The target is Late lactation protein B-like, from Didelphinae.

Target sequence: MKILFLTIALSLFTILQAGPSITSENMFKDKYYINSIVSSMELLENINVTMSPLTFSQFKDGNMEVTLTSKTSGKCEEMKVKLKKTDDPMKFSVDEGKRDVYITKTSVPDHWIIICEGELHGKQIRVAKLVGPNTYANPLAMKEFKEFIKKEGLGDKRIISPSQEESCTPE

Starting nanobody, numbered sequentially along the chain: DVQLVESGGGLVQPGGSLRLSCAASESYFRNAIMAWYRQGPGEQRELVAVISNIDSTNYADSVKGRFTISRDNAKNMVYLLMSNLRPEDTAVYYCNRVFGDPWGQGTQVTVSS

Predicted complex (target, then binder):
Amino acid sequence: MKILFLTIALSLFTILQAGPSITSENMFKDKYYINSIVSSMELLENINVTMSPLTFSQFKDGNMEVTLTSKTSGKCEEMKVKLKKTDDPMKFSVDEGKRDVYITKTSVPDHWIIICEGELHGKQIRVAKLVGPNTYANPLAMKEFKEFIKKEGLGDKRIISPSQEESCTPE
Amino acid sequence: DVQLVESGGGLVQPGGSLRLSCAASESYFRNAIMAWYRQGPGEQRELVAVISNIDSTNYADSVKGRFTISRDNAKNMVYLLMSNLRPEDTAVYYCNRVFGDPWGQGTQVTVSS
């Protein structure tokens, strides 16, 4: 039995008790913002980025979809990313298994920690994100995020606070 | 299908300059952090430079001060201006998103006297 595996299972239990049913198609319909980003990749520590707000959709089969909207040349366009469920309830597969996404809940309602993992040239690279309903970080959620990233070996990396792109509605 | 087309490589003397270009499809380029990578003979591909969707840049220590990454969002193009080239800069150069897949064929840069 792996200690890390047990910790992941406990985090999932919290998710199941704290929010709308994962089987609800209305879950995560509200707009979310990426409040903070931490990356294991050094070249990303000090760059400025603008992020689009996110909308999550969860389907009855357990798969999820993330929708981003942004204006390009004055037109509002959508981008959709499919997250395929795995045998691990916290873990989703993206891009036909090339990347893994982990979603876990904080103690603050509507605040989530998302970890994206992938291999880059034989090295495992991780990006952790704090998402919430406001463009600014909730202080308690941020404290939990800092504790979380420390446990994940990212405590020595700089936290990036991205600029927020306004959402738009596709016609 | 995603298309990444690198160009602008060639044979150049030490101290010379080259400008690499990368064309990407709009959907692949849009709102992405774009990067240049390189792979020398028998080596792993390494990240050389990054540029965010708002033109914020960073560079590997080995090229800082000599290379300049830029992008043209209207044309979905990324560029790498390489100056004061050295033999150790010899590699196949690739562009992609950070964490991107698939990869283009790359463009060969050879620095030799």

All structures and binding effects here are computed, not measured.

The first step changes alanine 32 to leucine in the binder's CDR1, and the design is predicted to bind better. Neither side chain holds a steady contact with the target, so the benefit may come from the accompanying shift in pose. Binder Tyr28 now lies against target Ser70 and Met79, while binder Arg30 trades its salt bridge with target Glu77 for a hydrogen bond to the Lys71 backbone. This becomes the running best.

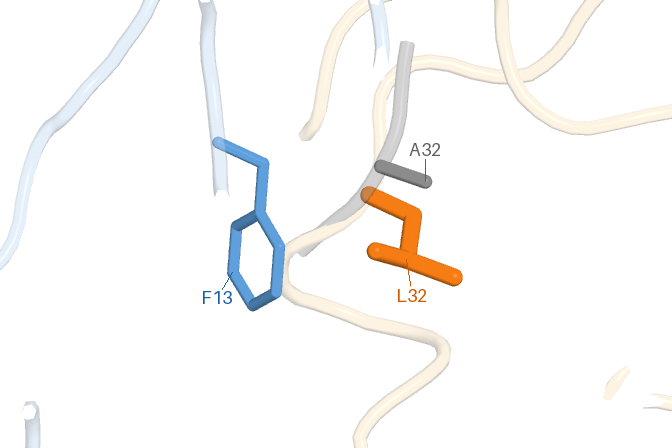
Alanine 32 to leucine near target Phe13, with the old side chain gray, the new one orange and the target blue. Dashes in these pictures mark polar contacts in a single prediction; the text counts only contacts that most of the models share.

Next come arginine 30 to phenylalanine and asparagine 31 to glycine in CDR1, with valine 98 to isoleucine in CDR3. Computed binding goes up. Positions 30 and 31 give up their contacts, including a salt bridge to target Glu165 and a hydrogen bond to Ser70, while position 98 stays against target Met41. The pose moves, bringing binder Leu32 onto target Met51 and binder Ile33 onto target Leu44. That hydrophobic packing may outweigh the lost polar contacts, though no single edit can be credited. All three are carried forward.

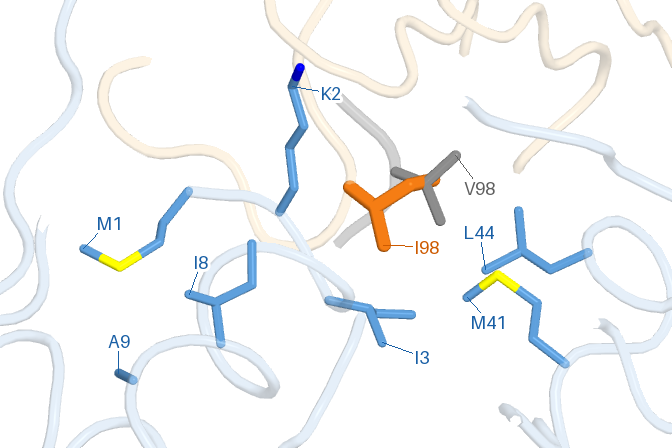
Valine 98 to isoleucine, with target residues including Met41 and Leu44.

With asparagine 53 to leucine in CDR2, the binder is predicted to bind far worse, and no reliable pose emerges. The asparagine hydrogen-bonds to target Thr72 and the backbone of Thr50. Leucine is similar in size but its side chain cannot form such bonds, which probably explains the loss. Asn53 stays.

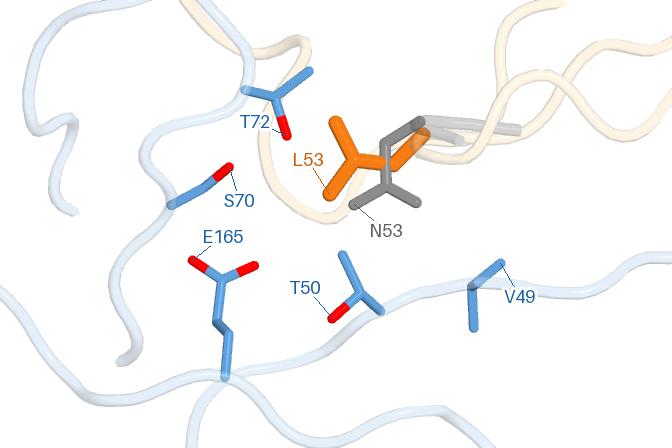
Asparagine 53 to leucine, overlaid on the earlier pose beside target Thr50 and Thr72.

Changing tyrosine 28 to glutamate in CDR1 sends computed binding sharply down, leaving the placement uncertain. In the running best, the ring rests against target Glu77. The edit removes that surface and would set one negative charge beside another, a plausible reason for the drop. It is discarded.

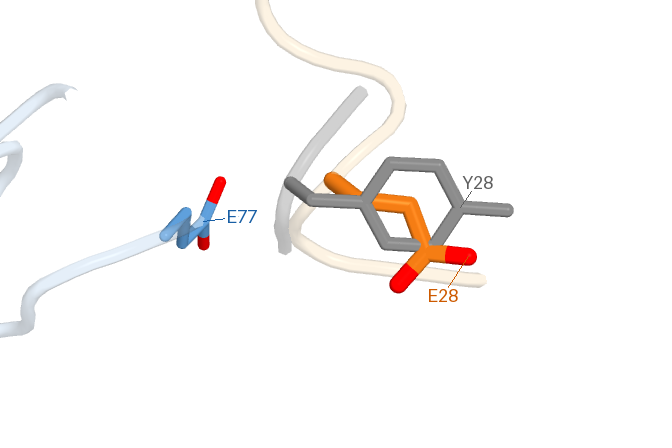
Tyrosine 28 to glutamate, with target Glu77.

The next step, threonine 57 to leucine in CDR2, is predicted to bind much worse and yields no dependable complex. Thr57 only grazes target Ile47, so the contacts do not explain an effect this large. The running best is unchanged.

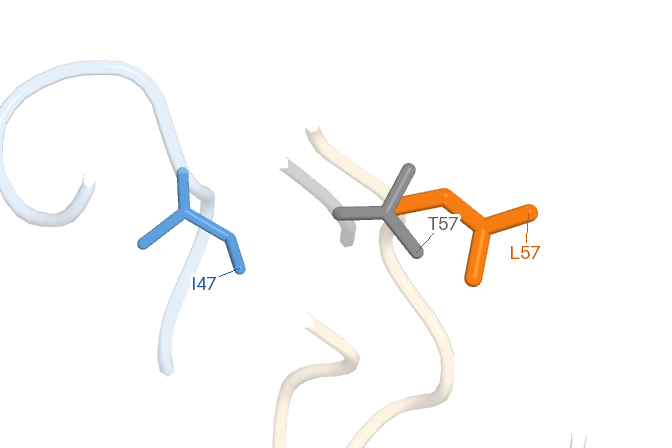
Threonine 57 to leucine, with target Ile47.

Phenylalanine 99 to methionine in CDR3 leaves computed binding about level. The ring lies against target Arg99, Gly118, Leu120 and Ile125. Methionine keeps Arg99 and Ile125, loses the others and adds a backbone hydrogen bond to that arginine. A flexible hydrophobic chain seems able to stand in for the ring, but with no clear gain, Phe99 is retained.

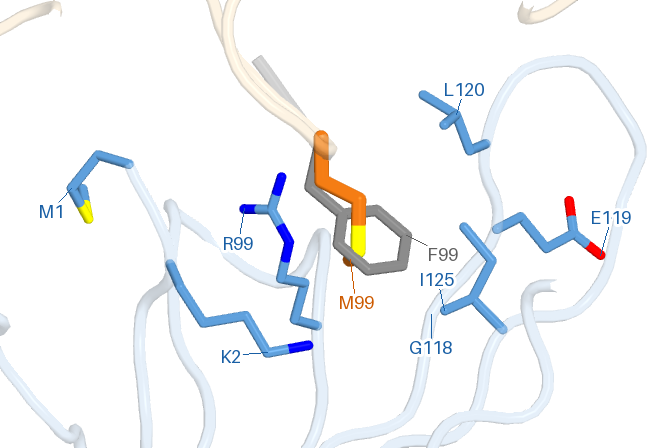
Phenylalanine 99 to methionine, with target residues including Arg99, Gly118, Leu120 and Ile125.

When threonine 57 to aspartate is paired with isoleucine 98 to leucine, computed binding goes down. Position 57 still just brushes target Ile47, and Leu98 reaches target Leu44 as well as Met41. However, the pose shifts, and binder Val50, Asn53 and Phe99 lose their packing against target Leu44, Thr72 and Arg99, respectively. Those losses may outweigh the gains, but the two edits cannot be separated. Neither is kept.

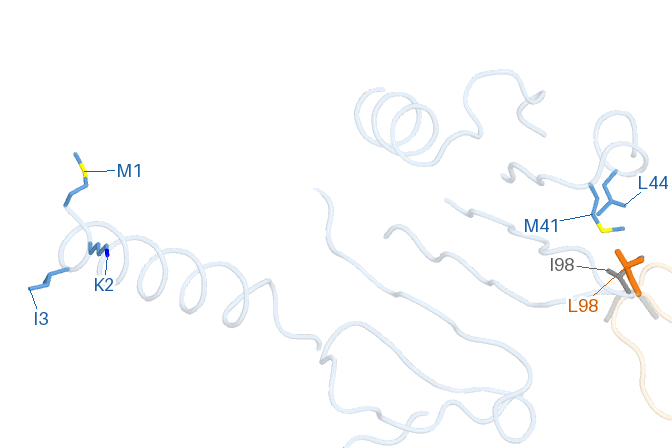
Isoleucine 98 to leucine, with target residues including Met41 and Leu44.

Serine 56 to asparagine, in CDR2, is predicted to bind worse. The serine hydrogen-bonds to the target backbone at Asn46 and Asn48. Asparagine keeps the Asn48 bond and the packing against Ile47 and Asn48, but misses Asn46, and binder Asn53 no longer nestles against target Thr72. The shorter side chain appears to fit this loop better, and it stays.

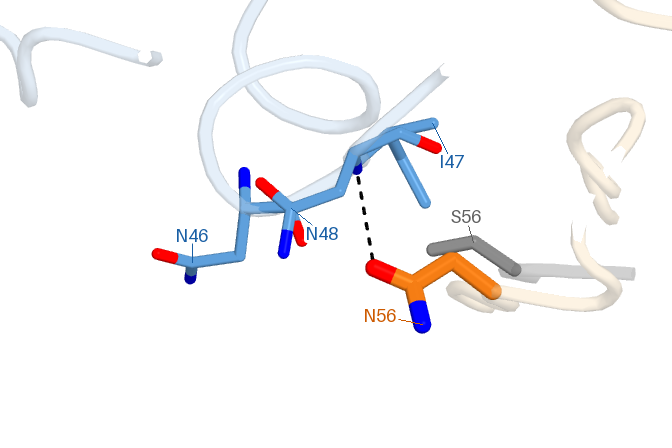
Serine 56 to asparagine, with target Asn46, Ile47 and Asn48.

Computed binding falls steeply with valine 50 to threonine in CDR2, and the binder finds no convincing pose. Val50 sits against target Leu43, Leu44 and Ile47. Threonine has almost the same shape but swaps a methyl for a hydroxyl, which is probably costly to bury among these nonpolar side chains. The valine is kept.

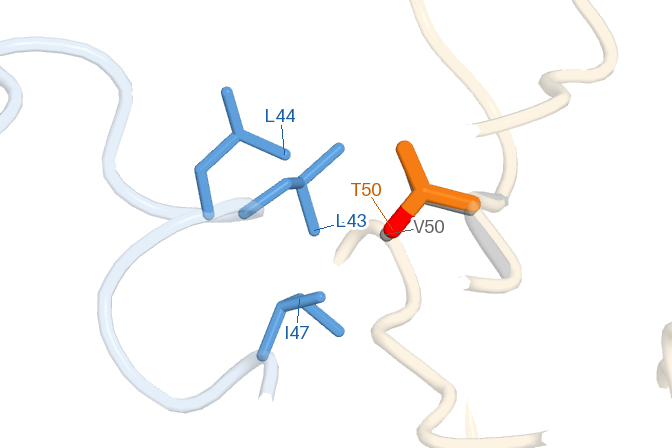
Valine 50 to threonine, overlaid on the earlier pose beside target Leu43, Leu44 and Ile47.

The following step combines tyrosine 28 to phenylalanine, serine 56 to threonine and phenylalanine 99 to arginine. It is predicted to bind far worse, with no trustworthy pose. Position 28 loses a hydroxyl near target Glu77, position 56 gains a branch beside the Asn46 to Asn48 loop, and position 99 brings a positive charge toward target Arg99, Leu120 and Ile125. Any of these could be responsible, and all are dropped.

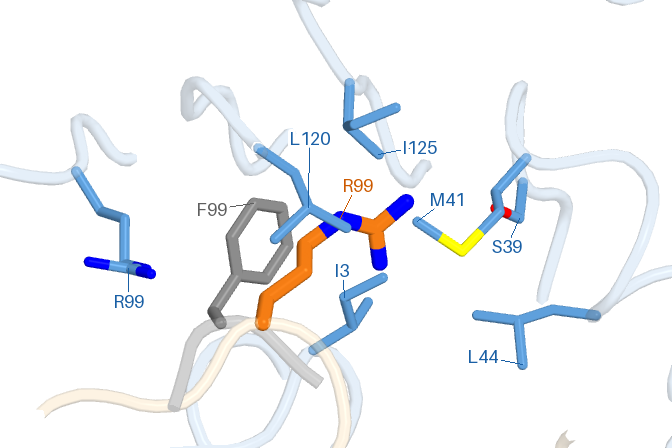
Phenylalanine 99 to arginine, overlaid on the earlier pose with target residues including Arg99, Leu120 and Ile125.

Serine 52 to leucine, in CDR2, brings computed binding down heavily and leaves the binding mode unresolved. Ser52 hydrogen-bonds to the backbone of target Asn48. Leucine would remove that bond and likely crowd the loop, so the serine remains.

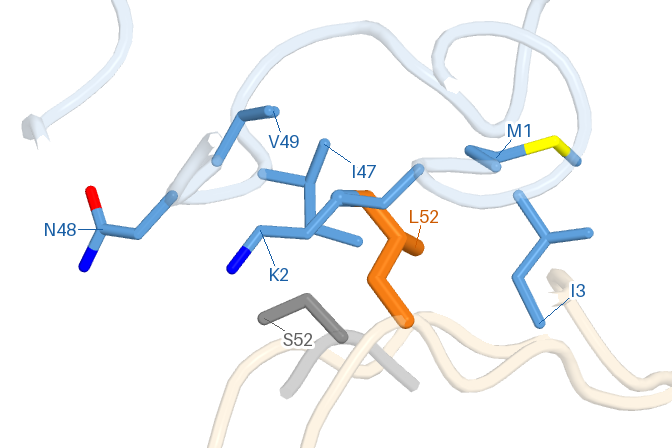
Serine 52 to leucine, with target residues including Ile47, Asn48 and Val49.

Taking leucine 32 to alanine together with isoleucine 33 to valine gives a design predicted to bind worse. Position 32 loses target Met51, and position 33 keeps Ile47 but loses Leu44 and Val49. The pose shifts, and new contacts from binder Phe30 to target Thr69, Ser70 and Glu77 evidently do not compensate. The smaller pair seems to underfill this hydrophobic patch, consistent with the first step. Leu32 and Ile33 stay.

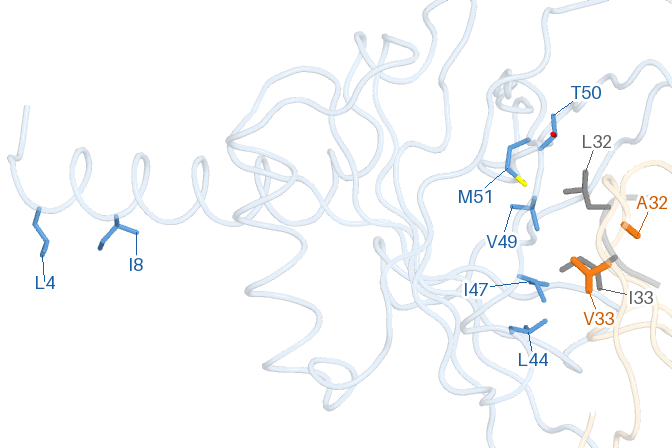
Leucine 32 to alanine and isoleucine 33 to valine, with target residues including Leu44, Ile47, Val49 and Met51.

After phenylalanine 29 to proline in CDR1, computed binding is essentially unchanged. Phe29 has no lasting contact in the running best, and proline only skims target Glu77 and Glu78. The pose moves and binder Ser27 loses its hydrogen bond to target Glu77, apparently at little net cost. The edit is not adopted.

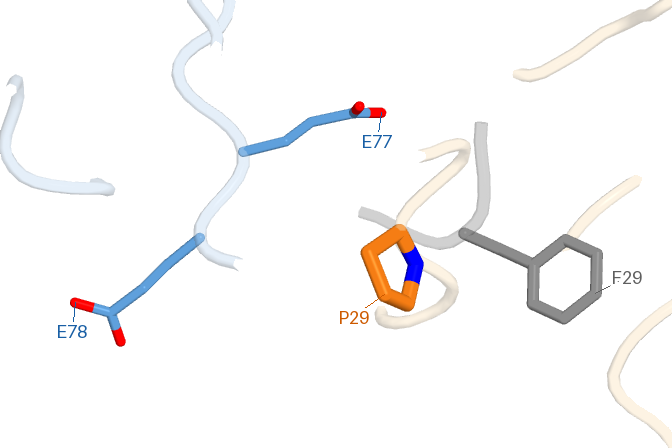
Phenylalanine 29 to proline, with target Glu77 and Glu78.

With arginine 97 to isoleucine in CDR3, the design is predicted to bind much worse. The arginine makes only glancing contact with target Met1 and Lys2, and isoleucine makes no steady contact. Yet the pose changes, pulling binder Leu32, Ile33 and Asn53 off target Met51, Ile47 and Thr72, respectively. Arg97 may support the binding geometry indirectly, and it is retained.

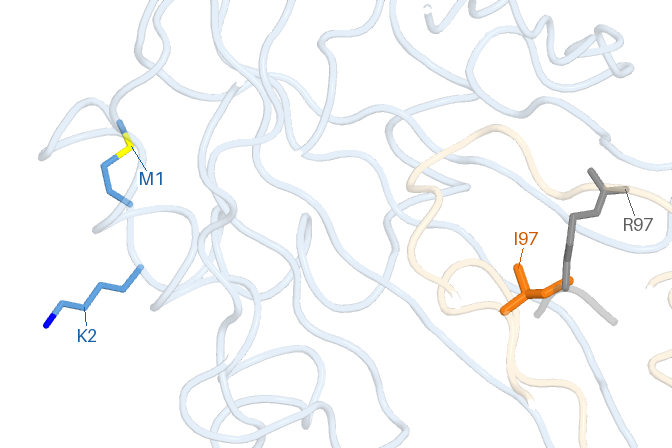
Arginine 97 to isoleucine, with target Met1 and Lys2.

Another step pairs isoleucine 54 to asparagine with threonine 57 to histidine, both in CDR2, and computed binding goes up. Position 54 stays against target Val49 and trades packing on Asn48 for a hydrogen bond to Thr50, which binder Asn53 now also leans on. His57, like threonine, hardly touches target Ile47, while binder Asn58 and Ile98 lose contact with target Ile47 and Met41. The new hydrogen bond is a plausible contributor, but neither edit is tested alone. Both are kept.

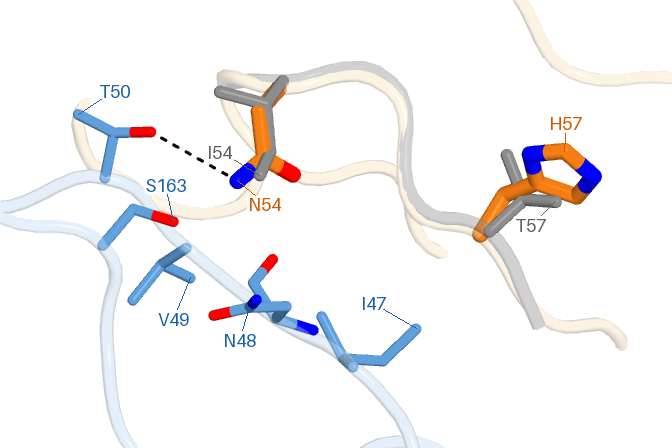
Isoleucine 54 to asparagine and threonine 57 to histidine, with target residues including Ile47, Asn48, Val49 and Thr50.

That design is the best overall. It carries Phe30, Gly31, Leu32, Asn54, His57 and Ile98, has a confidently modelled interface, and is predicted to bind far better than the start.

Final sequence: DVQLVESGGGLVQPGGSLRLSCAASESYFFGLIMAWYRQGPGEQRELVAVISNNDSHNYADSVKGRFTISRDNAKNMVYLLMSNLRPEDTAVYYCNRIFGDPWGQGTQVTVSS

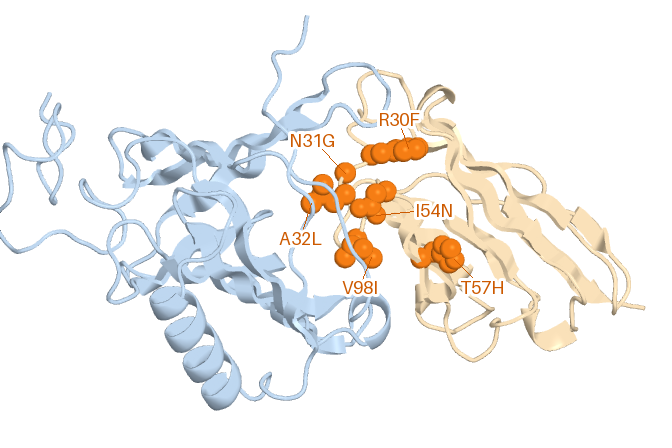
The final complex, with the target pale blue, the binder pale orange and side chains that differ from the start as orange spheres.

For this target, the predictions favor hydrophobic cover over Leu43, Leu44, Ile47, Val49 and Met51, supplied by binder Leu32, Ile33 and Val50. Alongside, they favor compact polar side chains: binder Ser52 and Ser56 bonding to the target's Asn48 backbone, and Asn53 and Asn54 reaching target Thr50, with Asn53 also bonding to Thr72. Binder position 99 suits phenylalanine or methionine near target Arg99 and Ile125. Binder Tyr37, Arg45 and Trp103 meet target His121, and binder Asp101 pairs with target Lys98, though no step tests these.

On the binder, the predictions argue against leucine at 52, 53 or 57, a longer side chain at 56, a hydroxyl at 50, glutamate at 28, and shrinking 32 and 33 together. They also favor keeping Arg97, despite how little of the target it touches.